Engineer: What surface does the nanobody cover on this ribonuclease P protein component from Verrucomicrobium?

Target: MRFPAARRLRSASEFGRVRTEGTTYPGRYVVLGVLRAGEEAPWRSGLITSRKVGGAVQRNLVRRRLREILRATPLAPGVWLVVIARWKAAGATFDELRTDFQKVAKRAGVLVRENPPAQIQAQAQTRVVREEE

Starting nanobody: QVQLAESGGGLVQPGGSLRLSCSASGGDTDFWYAGWYRQAPGKQRELVASIASGIRGYTNYADSVKGRFTISRDNVEKRVYLEMNNLKPEDTAVYYCNAIDLYGEYWGQGTQVTVSS

Backbone model:
């Protein structure tokens, strides 16, 4: 299943806000733009896949892989995330793409933080806060 | 369409310095990301340095150039610079400017840097 439409960033103005008001974190296969939208609301995301990634088949493969990676990756609430596929993305294995995404996402602070033993973990889930960089 | 042009390459002795410049023209030049890559004969193109958009201009450097190279940008003139100090023969390569905007990823034609006695 694909992401619900409510979780997608779509307009140029939304992407523009992330670029100008947020912070951009580059990786080998992806670039991540991150904006803290200010709420504990569900995260939102958008994908940019340029013609340099390849033809339509290659772009669709990269888009499907990145959507699957996003679905499988717990992201912090209130984050607007723009994922930009780099020119090398179509030549990466799925694991390479996922590993690169996870490294950049961790550096950007957009992952849900894993907590210590269960008694602390329950409390931390109500207190996830991301500081401005 | 956005066009990127590099300048400042050349021949230099080991220990010398060069400053590369990348200019952007055409289209909307509001970039998410800009950077310098290099490619030596027989090798893959590799990241040298990058600078990202946003409140902070987050910079990143290849380990082999940290402390020797500095990336910067001029948002008014739409230029990206690479200051290269203490150059070594292994820095010899074609250097490419790279940028990413909302519509795509762009590359310049490259400028040759040769470090030799």
């Amino acid at each position: 299943m694909r992401f619900p439409a409510a979780r997608r960033l779509r307009s140029a103005s939304e992407f523009g806000r992330v670029r100008t008001e947020g912070t951009t974190y580059p990786g080998r296969y992806v670039v991540l733009g991150v904006l803290r939208a200010g709420e504990e609301a569900p995260w939102r995301s958008g994908l940019i896949t340029s013609r340099k990634v390849g033809g339509a088949v290659q772009r669709n493969l990269v888009r499907r892989r990145l959507r699957e990676i996003l679905r499988a990756t717990p992201l912090a609430p209130g984050v607007w995330l723009v994922v930009i596929a780099r020119w090398k993305a179509a030549g990466a294995t799925f694991d390479e793409l996922r590993t690169d995404f996870q490294k950049v996402a961790k550096r950007a602070g957009v992952l849900v933080r894993e907590n210590p033993p269960a008694q602390i973990q329950a409390q931390a889930q109500t207190r996830v806060v991301r500081e401005e960089e | 369409q956005v066009q990127l042009a590099e300048s400042g390459g050349g021949l230099v002795q080991p220990g010398g310095s060069l400053r590369l410049s990348c200019s952007a023209s055409g289209g909307d030049t509001d970039f998410w990301y800009a950077g310098w890559y290099r490619q030596a004969p027989g090798k893959q193109r590799e990241l040298v340095a990058s600078i990202a958009s946003g409140i902070r201009g987050y910079t990143n450097y290849a380990d082999s150039v940290k402390g020797r190279f500095t990336i910067s940008r001029d948002n008014v003139e739409k230029r990206v610079y690479l200051e290269m100090n203490n150059l070594k023969p292994e820095d010899t390569a074609v250097y490419y400017c790279n940028a990413i905007d909302l519509y795509g990823e762009y590359w310049g034609q490259g400028t040759q840097v040769t470090v030799s006695s």

Analyst: It covers a helix bearing Phe15 and Arg19, strands carrying Thr24, Pro26, Ile48 and Ile84, and a loop with Arg86 and Trp87. Numbering is sequential along each chain, not an antibody scheme. Every structure and binding effect discussed here is computed, not measured.

Engineer: What does Ile55→Arg do in the binder's CDR2?

Analyst: The mutant ranks about level with the parent, which stays. Both residues lie against target Glu21 and bond to Gly22 backbone to backbone. Arginine adds a hydrogen bond to Glu21's backbone, without evident benefit.

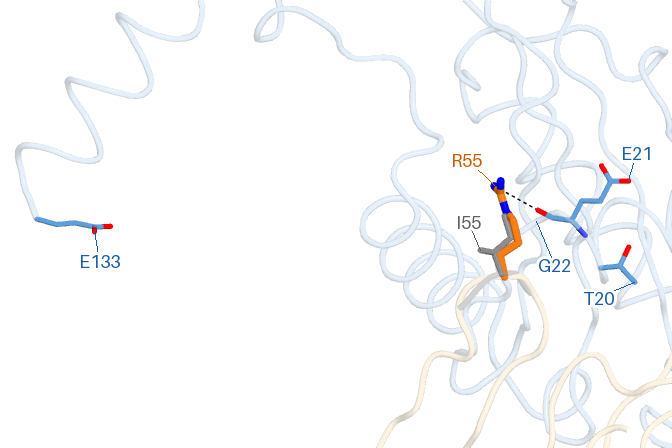
Ile55→Arg near target Thr20, Glu21 and Gly22, with the old side chain gray, the new orange and target residues blue. Here and below, any dashes link polar atoms that lie close in one sampled model; the description keeps to bonds found in a majority of the models.

Engineer: And Ile100→Val + Glu105→Arg in CDR3?

Analyst: It ranks far lower, with no reliable placement. In the parent, Ile100 rests on target Ile84 and Arg86, while Glu105 forms a salt bridge with Arg86. Reversing that charge could cause repulsion, though the shorter valine may contribute.

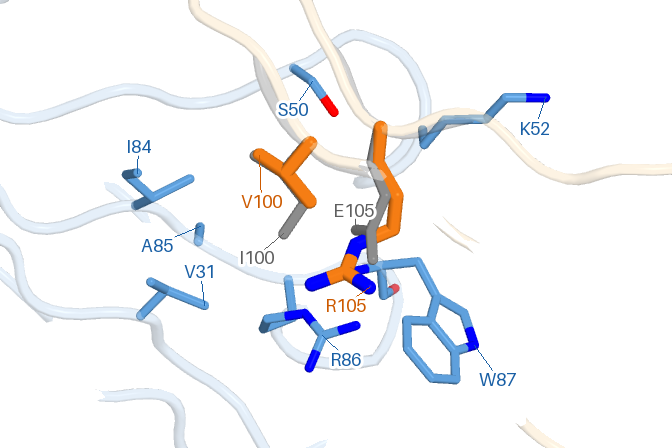
Ile100→Val + Glu105→Arg, laid onto the parent's pose, near target Ile84, Arg86 and Trp87.

Engineer: How about Tyr33→Glu in CDR1 with Gly104→Ser in CDR3?

Analyst: A much weaker binder is expected, and its position is uncertain. Tyr33 lies against target Pro26 and Arg86, whereas Gly104 only grazes Ser50. A charge beside nonpolar Pro26 may be costly, but the replacements cannot be separated.

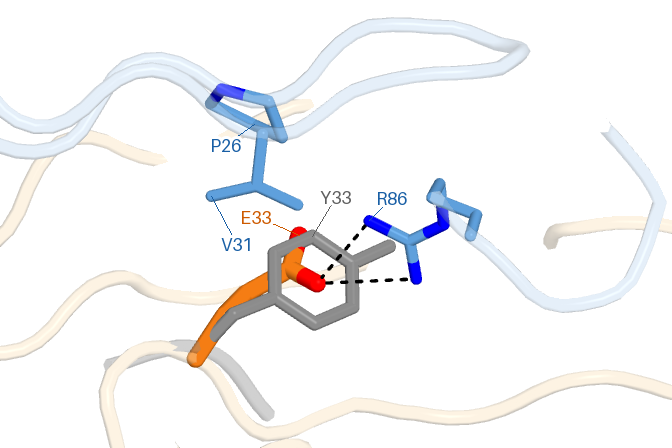
Tyr33→Glu near target Pro26, Val31 and Arg86.

Engineer: What comes of Tyr33→His + Ile55→Pro?

Analyst: This ranks lower. Histidine keeps target Pro26 but loses Arg86. Proline, which has no backbone NH to donate, gives up the bond to target Gly22, and binder Ala52 and Ser53 lose their contacts with Thr24. A disturbed CDR2 is a plausible cause.

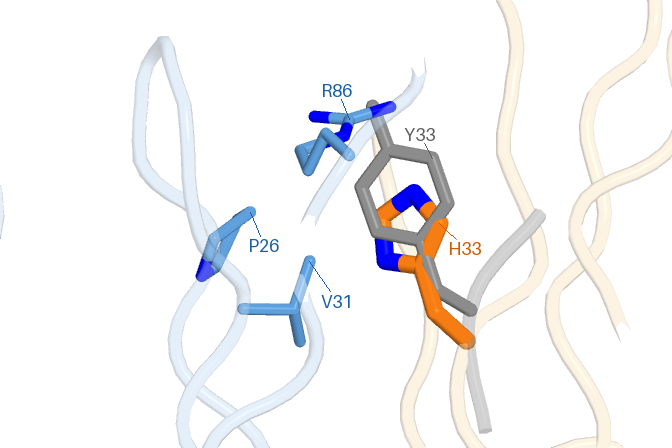
Tyr33→His near target Pro26, Val31 and Arg86.

Engineer: Take Phe31→Leu in CDR1 plus Gly54→Val in CDR2.

Analyst: That mutant ranks far lower and has no dependable pose. Both original residues merely brush the target around Arg19, so lost contacts explain little. They may instead support the shapes of their loops.

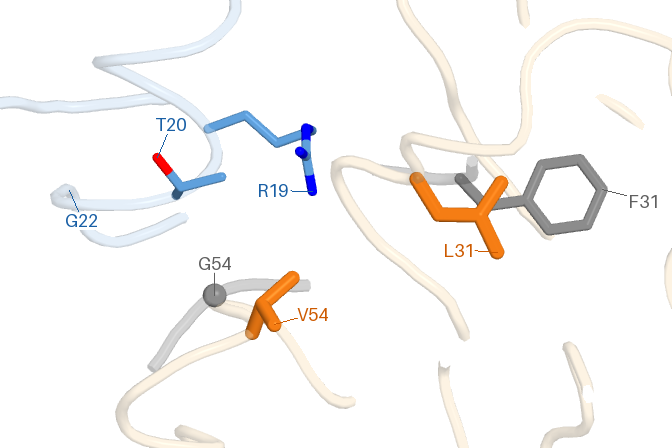
Phe31→Leu + Gly54→Val near target Arg19, Thr20 and Gly22.

Engineer: What about Glu105→Gln alone?

Analyst: It is expected to be a far weaker binder, with no settled pose. Besides pairing with target Arg86, the glutamate touches Lys52 and hydrogen-bonds to Trp87's backbone. Glutamine is similar in size but neutral, suggesting that charge matters in this basic patch.

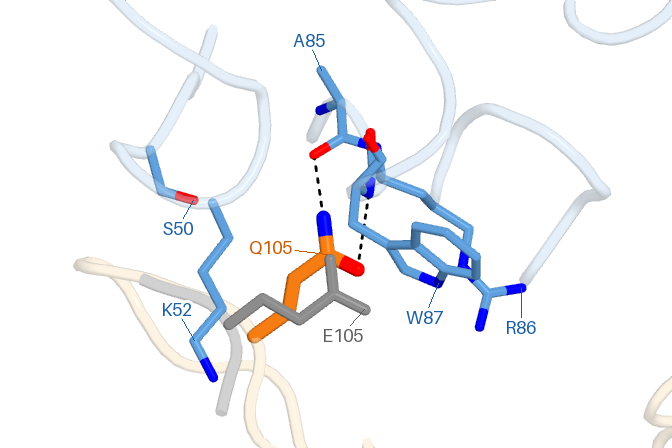
Glu105→Gln near target Lys52, Arg86 and Trp87.

Engineer: Where does Arg56→His in CDR2 with Leu102→Trp in CDR3 land?

Analyst: It ranks below the parent. Leu102 fits against target Phe15 and Ile48, while tryptophan keeps Phe15 but trades Ile48 for Ala12, perhaps being too bulky. Position 56 goes from no stable contact to grazing target Thr23, and its share is unknown.

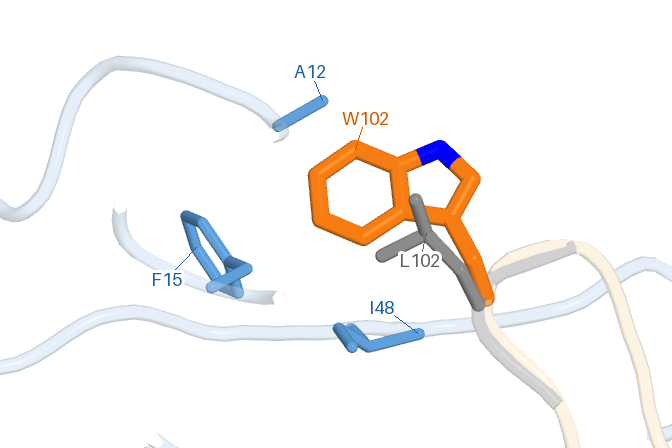
Leu102→Trp near target Ala12, Phe15 and Ile48.

Engineer: And Phe31→Glu by itself?

Analyst: The mutant ranks far lower and cannot be placed confidently. Phe31 hardly meets target Arg19, so contacts do not account for this. Its ring may brace CDR1, where neighbouring Trp32 covers a hydrophobic patch of the target.

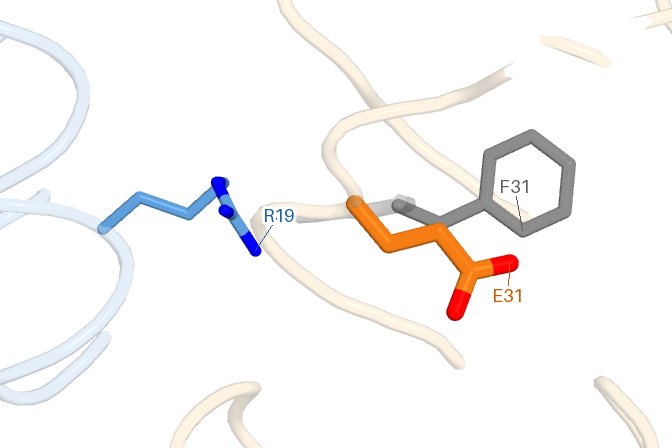
Phe31→Glu near target Arg19.

Engineer: How does Ser53→Val in CDR2 plus Tyr103→Phe in CDR3 fare?

Analyst: A weaker binder is expected. Ser53 hydrogen-bonds to target Thr24 and the backbone of Arg19. Valine, lacking a hydroxyl, makes neither bond, and binder Ile55 loses its bond to Gly22. Position 103 skims target Ser50 either way, making valine the likelier cause.

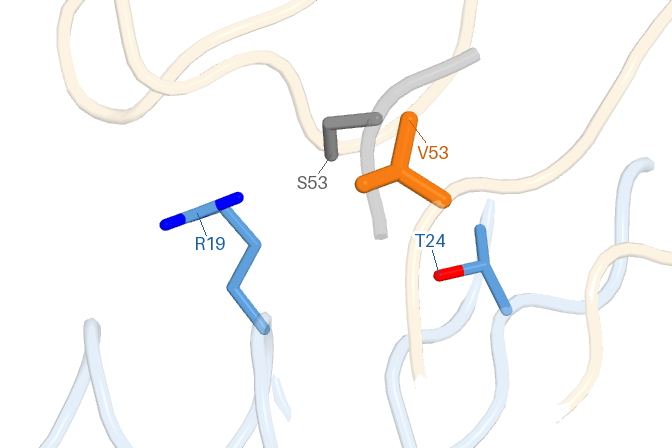
Ser53→Val near target Arg19 and Thr24.

Engineer: What happens with Gly54→Leu?

Analyst: It ranks lower. Glycine lightly touches target Arg19, Thr20 and Gly22, while leucine makes no lasting contact, and binder residues 53 and 55 lose their hydrogen bonds to the target. The loop probably needs glycine's small size or backbone freedom.

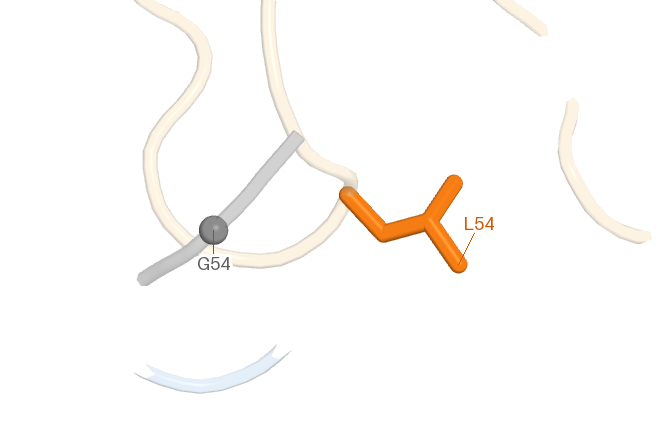
Gly54→Leu, with the old binder laid onto the new pose and no target residue close enough to draw.

Engineer: What about Tyr33→Leu + Ile55→Arg?

Analyst: This ranks higher and becomes the parent. Leucine keeps target Pro26 while losing Arg86, and Arg55 only skims Thr20 to Gly22. The salt bridge to target Arg19 passes from binder Asp30 to Asp28. Since Arg55 alone changes little, leucine probably drives the gain, perhaps by suiting nonpolar Pro26, though it may need Arg55 alongside.

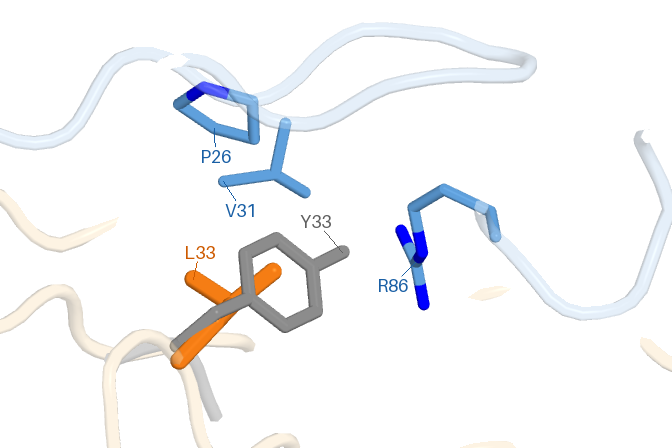
Tyr33→Leu near target Pro26, Val31 and Arg86.

Engineer: And Arg56→Ile in CDR2 with Asp101→Asn in CDR3?

Analyst: It is expected to be a stronger binder and takes over as parent. Asp101 grazes target Arg19 and Ile48, but neither new residue holds a contact, so the benefit looks indirect and cannot be assigned. Binder Asp30 regains the Arg19 salt bridge from Asp28, and Arg55 gains a backbone bond with target Thr20.

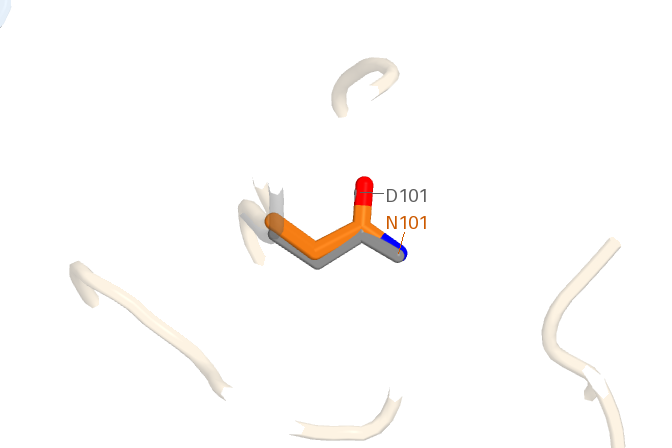
Asp101→Asn, with the old binder laid onto the new pose and no target residue within drawing range.

Engineer: How does Ala52→Pro + Tyr58→Gln in CDR2 compare?

Analyst: It ranks far lower. Proline still touches target Thr24, but glutamine loses tyrosine's contact with Thr23. The backbone bonds from binder Gly54 and Arg55 to target Arg19, Thr20 and Gly22 disappear. Proline may distort the loop, though glutamine could share the blame.

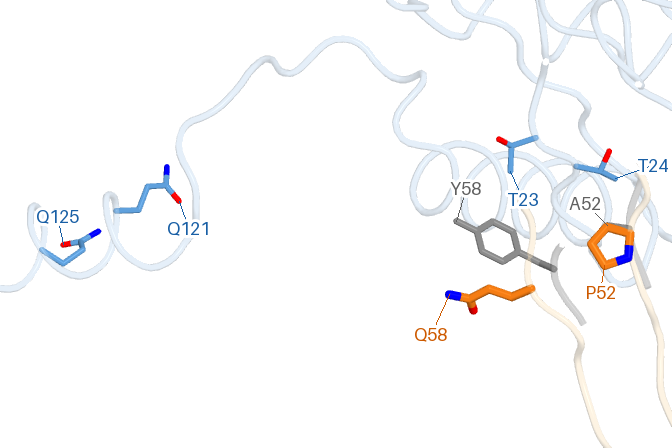
Ala52→Pro + Tyr58→Gln near target Thr23 and Thr24.

Engineer: What of Tyr58→Lys + Glu105→Ala?

Analyst: The mutant is expected to be a weaker binder. Lysine gives up the packing on target Thr23. Alanine loses the Arg86 salt bridge and the hydrogen bonds to Ser50 and Trp87. That fits a preference for acid at 105, although either loss could matter.

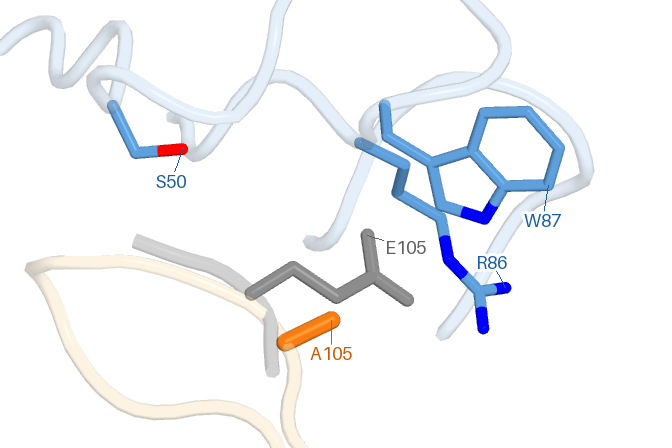
Glu105→Ala near target Ser50, Arg86 and Trp87.

Engineer: And Ile100→Arg?

Analyst: It ranks far below the parent. Arginine retains the contact with target Ile84 and adds a hydrogen bond to Ala85's backbone, while binder Arg55 loses its bond to Thr20. One added bond probably cannot pay for a positive charge on a hydrophobic patch near target Arg86.

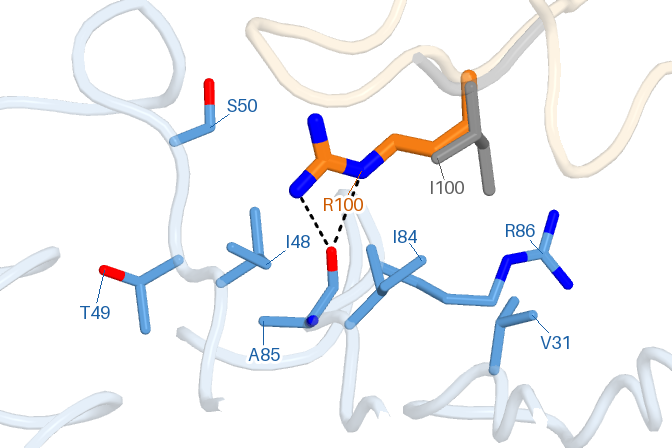
Ile100→Arg near target Ile84, Ala85 and Arg86.

Engineer: What does Tyr58→Leu + Asn101→Tyr do?

Analyst: The ranking is essentially unchanged, so the parent stays. Leucine keeps target Thr23 and adds Tyr25, while the new Tyr101 just brushes Arg19. Both replacements seem tolerated, unless their effects cancel.

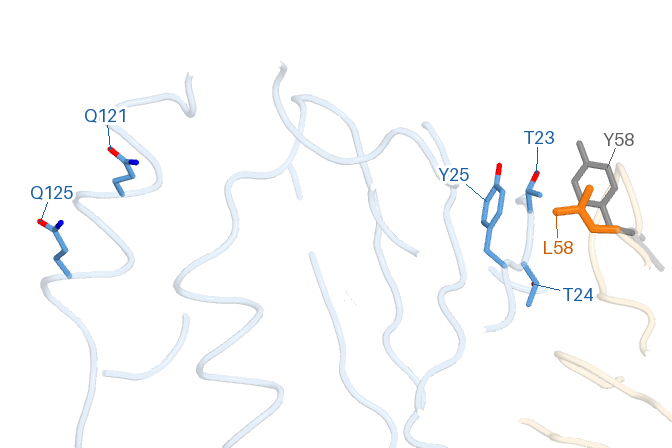
Tyr58→Leu near target Thr23, Thr24 and Tyr25.

Engineer: How about Gly57→Ile in CDR2?

Analyst: It ranks higher and is carried forward. Neither residue has a persistent target contact, yet binder Ser53 gains a backbone bond to target Thr24, Trp32 regains Ile48, and Ile100 regains Arg86. Isoleucine may stiffen CDR2 in a favorable shape.

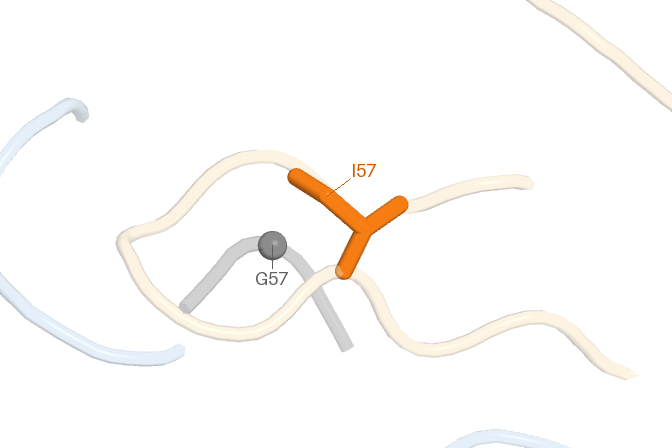
Gly57→Ile, with no target residue near enough to draw.

Engineer: Which design is best overall?

Analyst: The one carrying Tyr33→Leu + Ile55→Arg + Arg56→Ile + Gly57→Ile + Asp101→Asn. It ranks far higher than the start, with a confidently predicted interface.

Its sequence: QVQLAESGGGLVQPGGSLRLSCSASGGDTDFWLAGWYRQAPGKQRELVASIASGRIIYTNYADSVKGRFTISRDNVEKRVYLEMNNLKPEDTAVYYCNAINLYGEYWGQGTQVTVSS

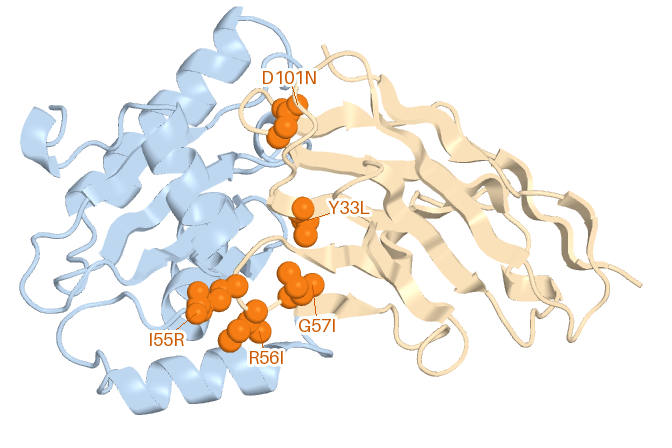
The whole final complex, with the target pale blue, the binder pale orange and side chains that differ from the start as orange spheres.

Engineer: So what does this target want from a binder?

Analyst: The predictions favor hydrophobic side chains in the middle: binder Trp32 across target Phe15, Val18, Ile48, Val82 and Ile84, with Leu102 on Phe15 and Ile48, Ile100 on Ile84, and Leu33 on Pro26. Trp32 is never replaced, so its role is inferred from contacts alone.

Around that center, binder acids meet target arginines, Asp30 with Arg19 and Glu105 with Arg86. Framework Tyr37 also hydrogen-bonds to Arg86, and Trp107 rests on target Trp87. In CDR2, Ser53's hydroxyl and the backbone of Gly54 and Arg55 hold the target between Arg19 and Thr24, with a tyrosine or leucine at 58 covering Thr23.

The predictions favor keeping Phe31 and Gly54 despite their light contacts, and show that a residue off the interface, such as Ile57, can help. They argue against removing the acid at 105, putting a positive charge at 100 or adding bulk at 54. Less certainly, they disfavor proline at 52 or 55, a charge at 33 and a large ring at 102.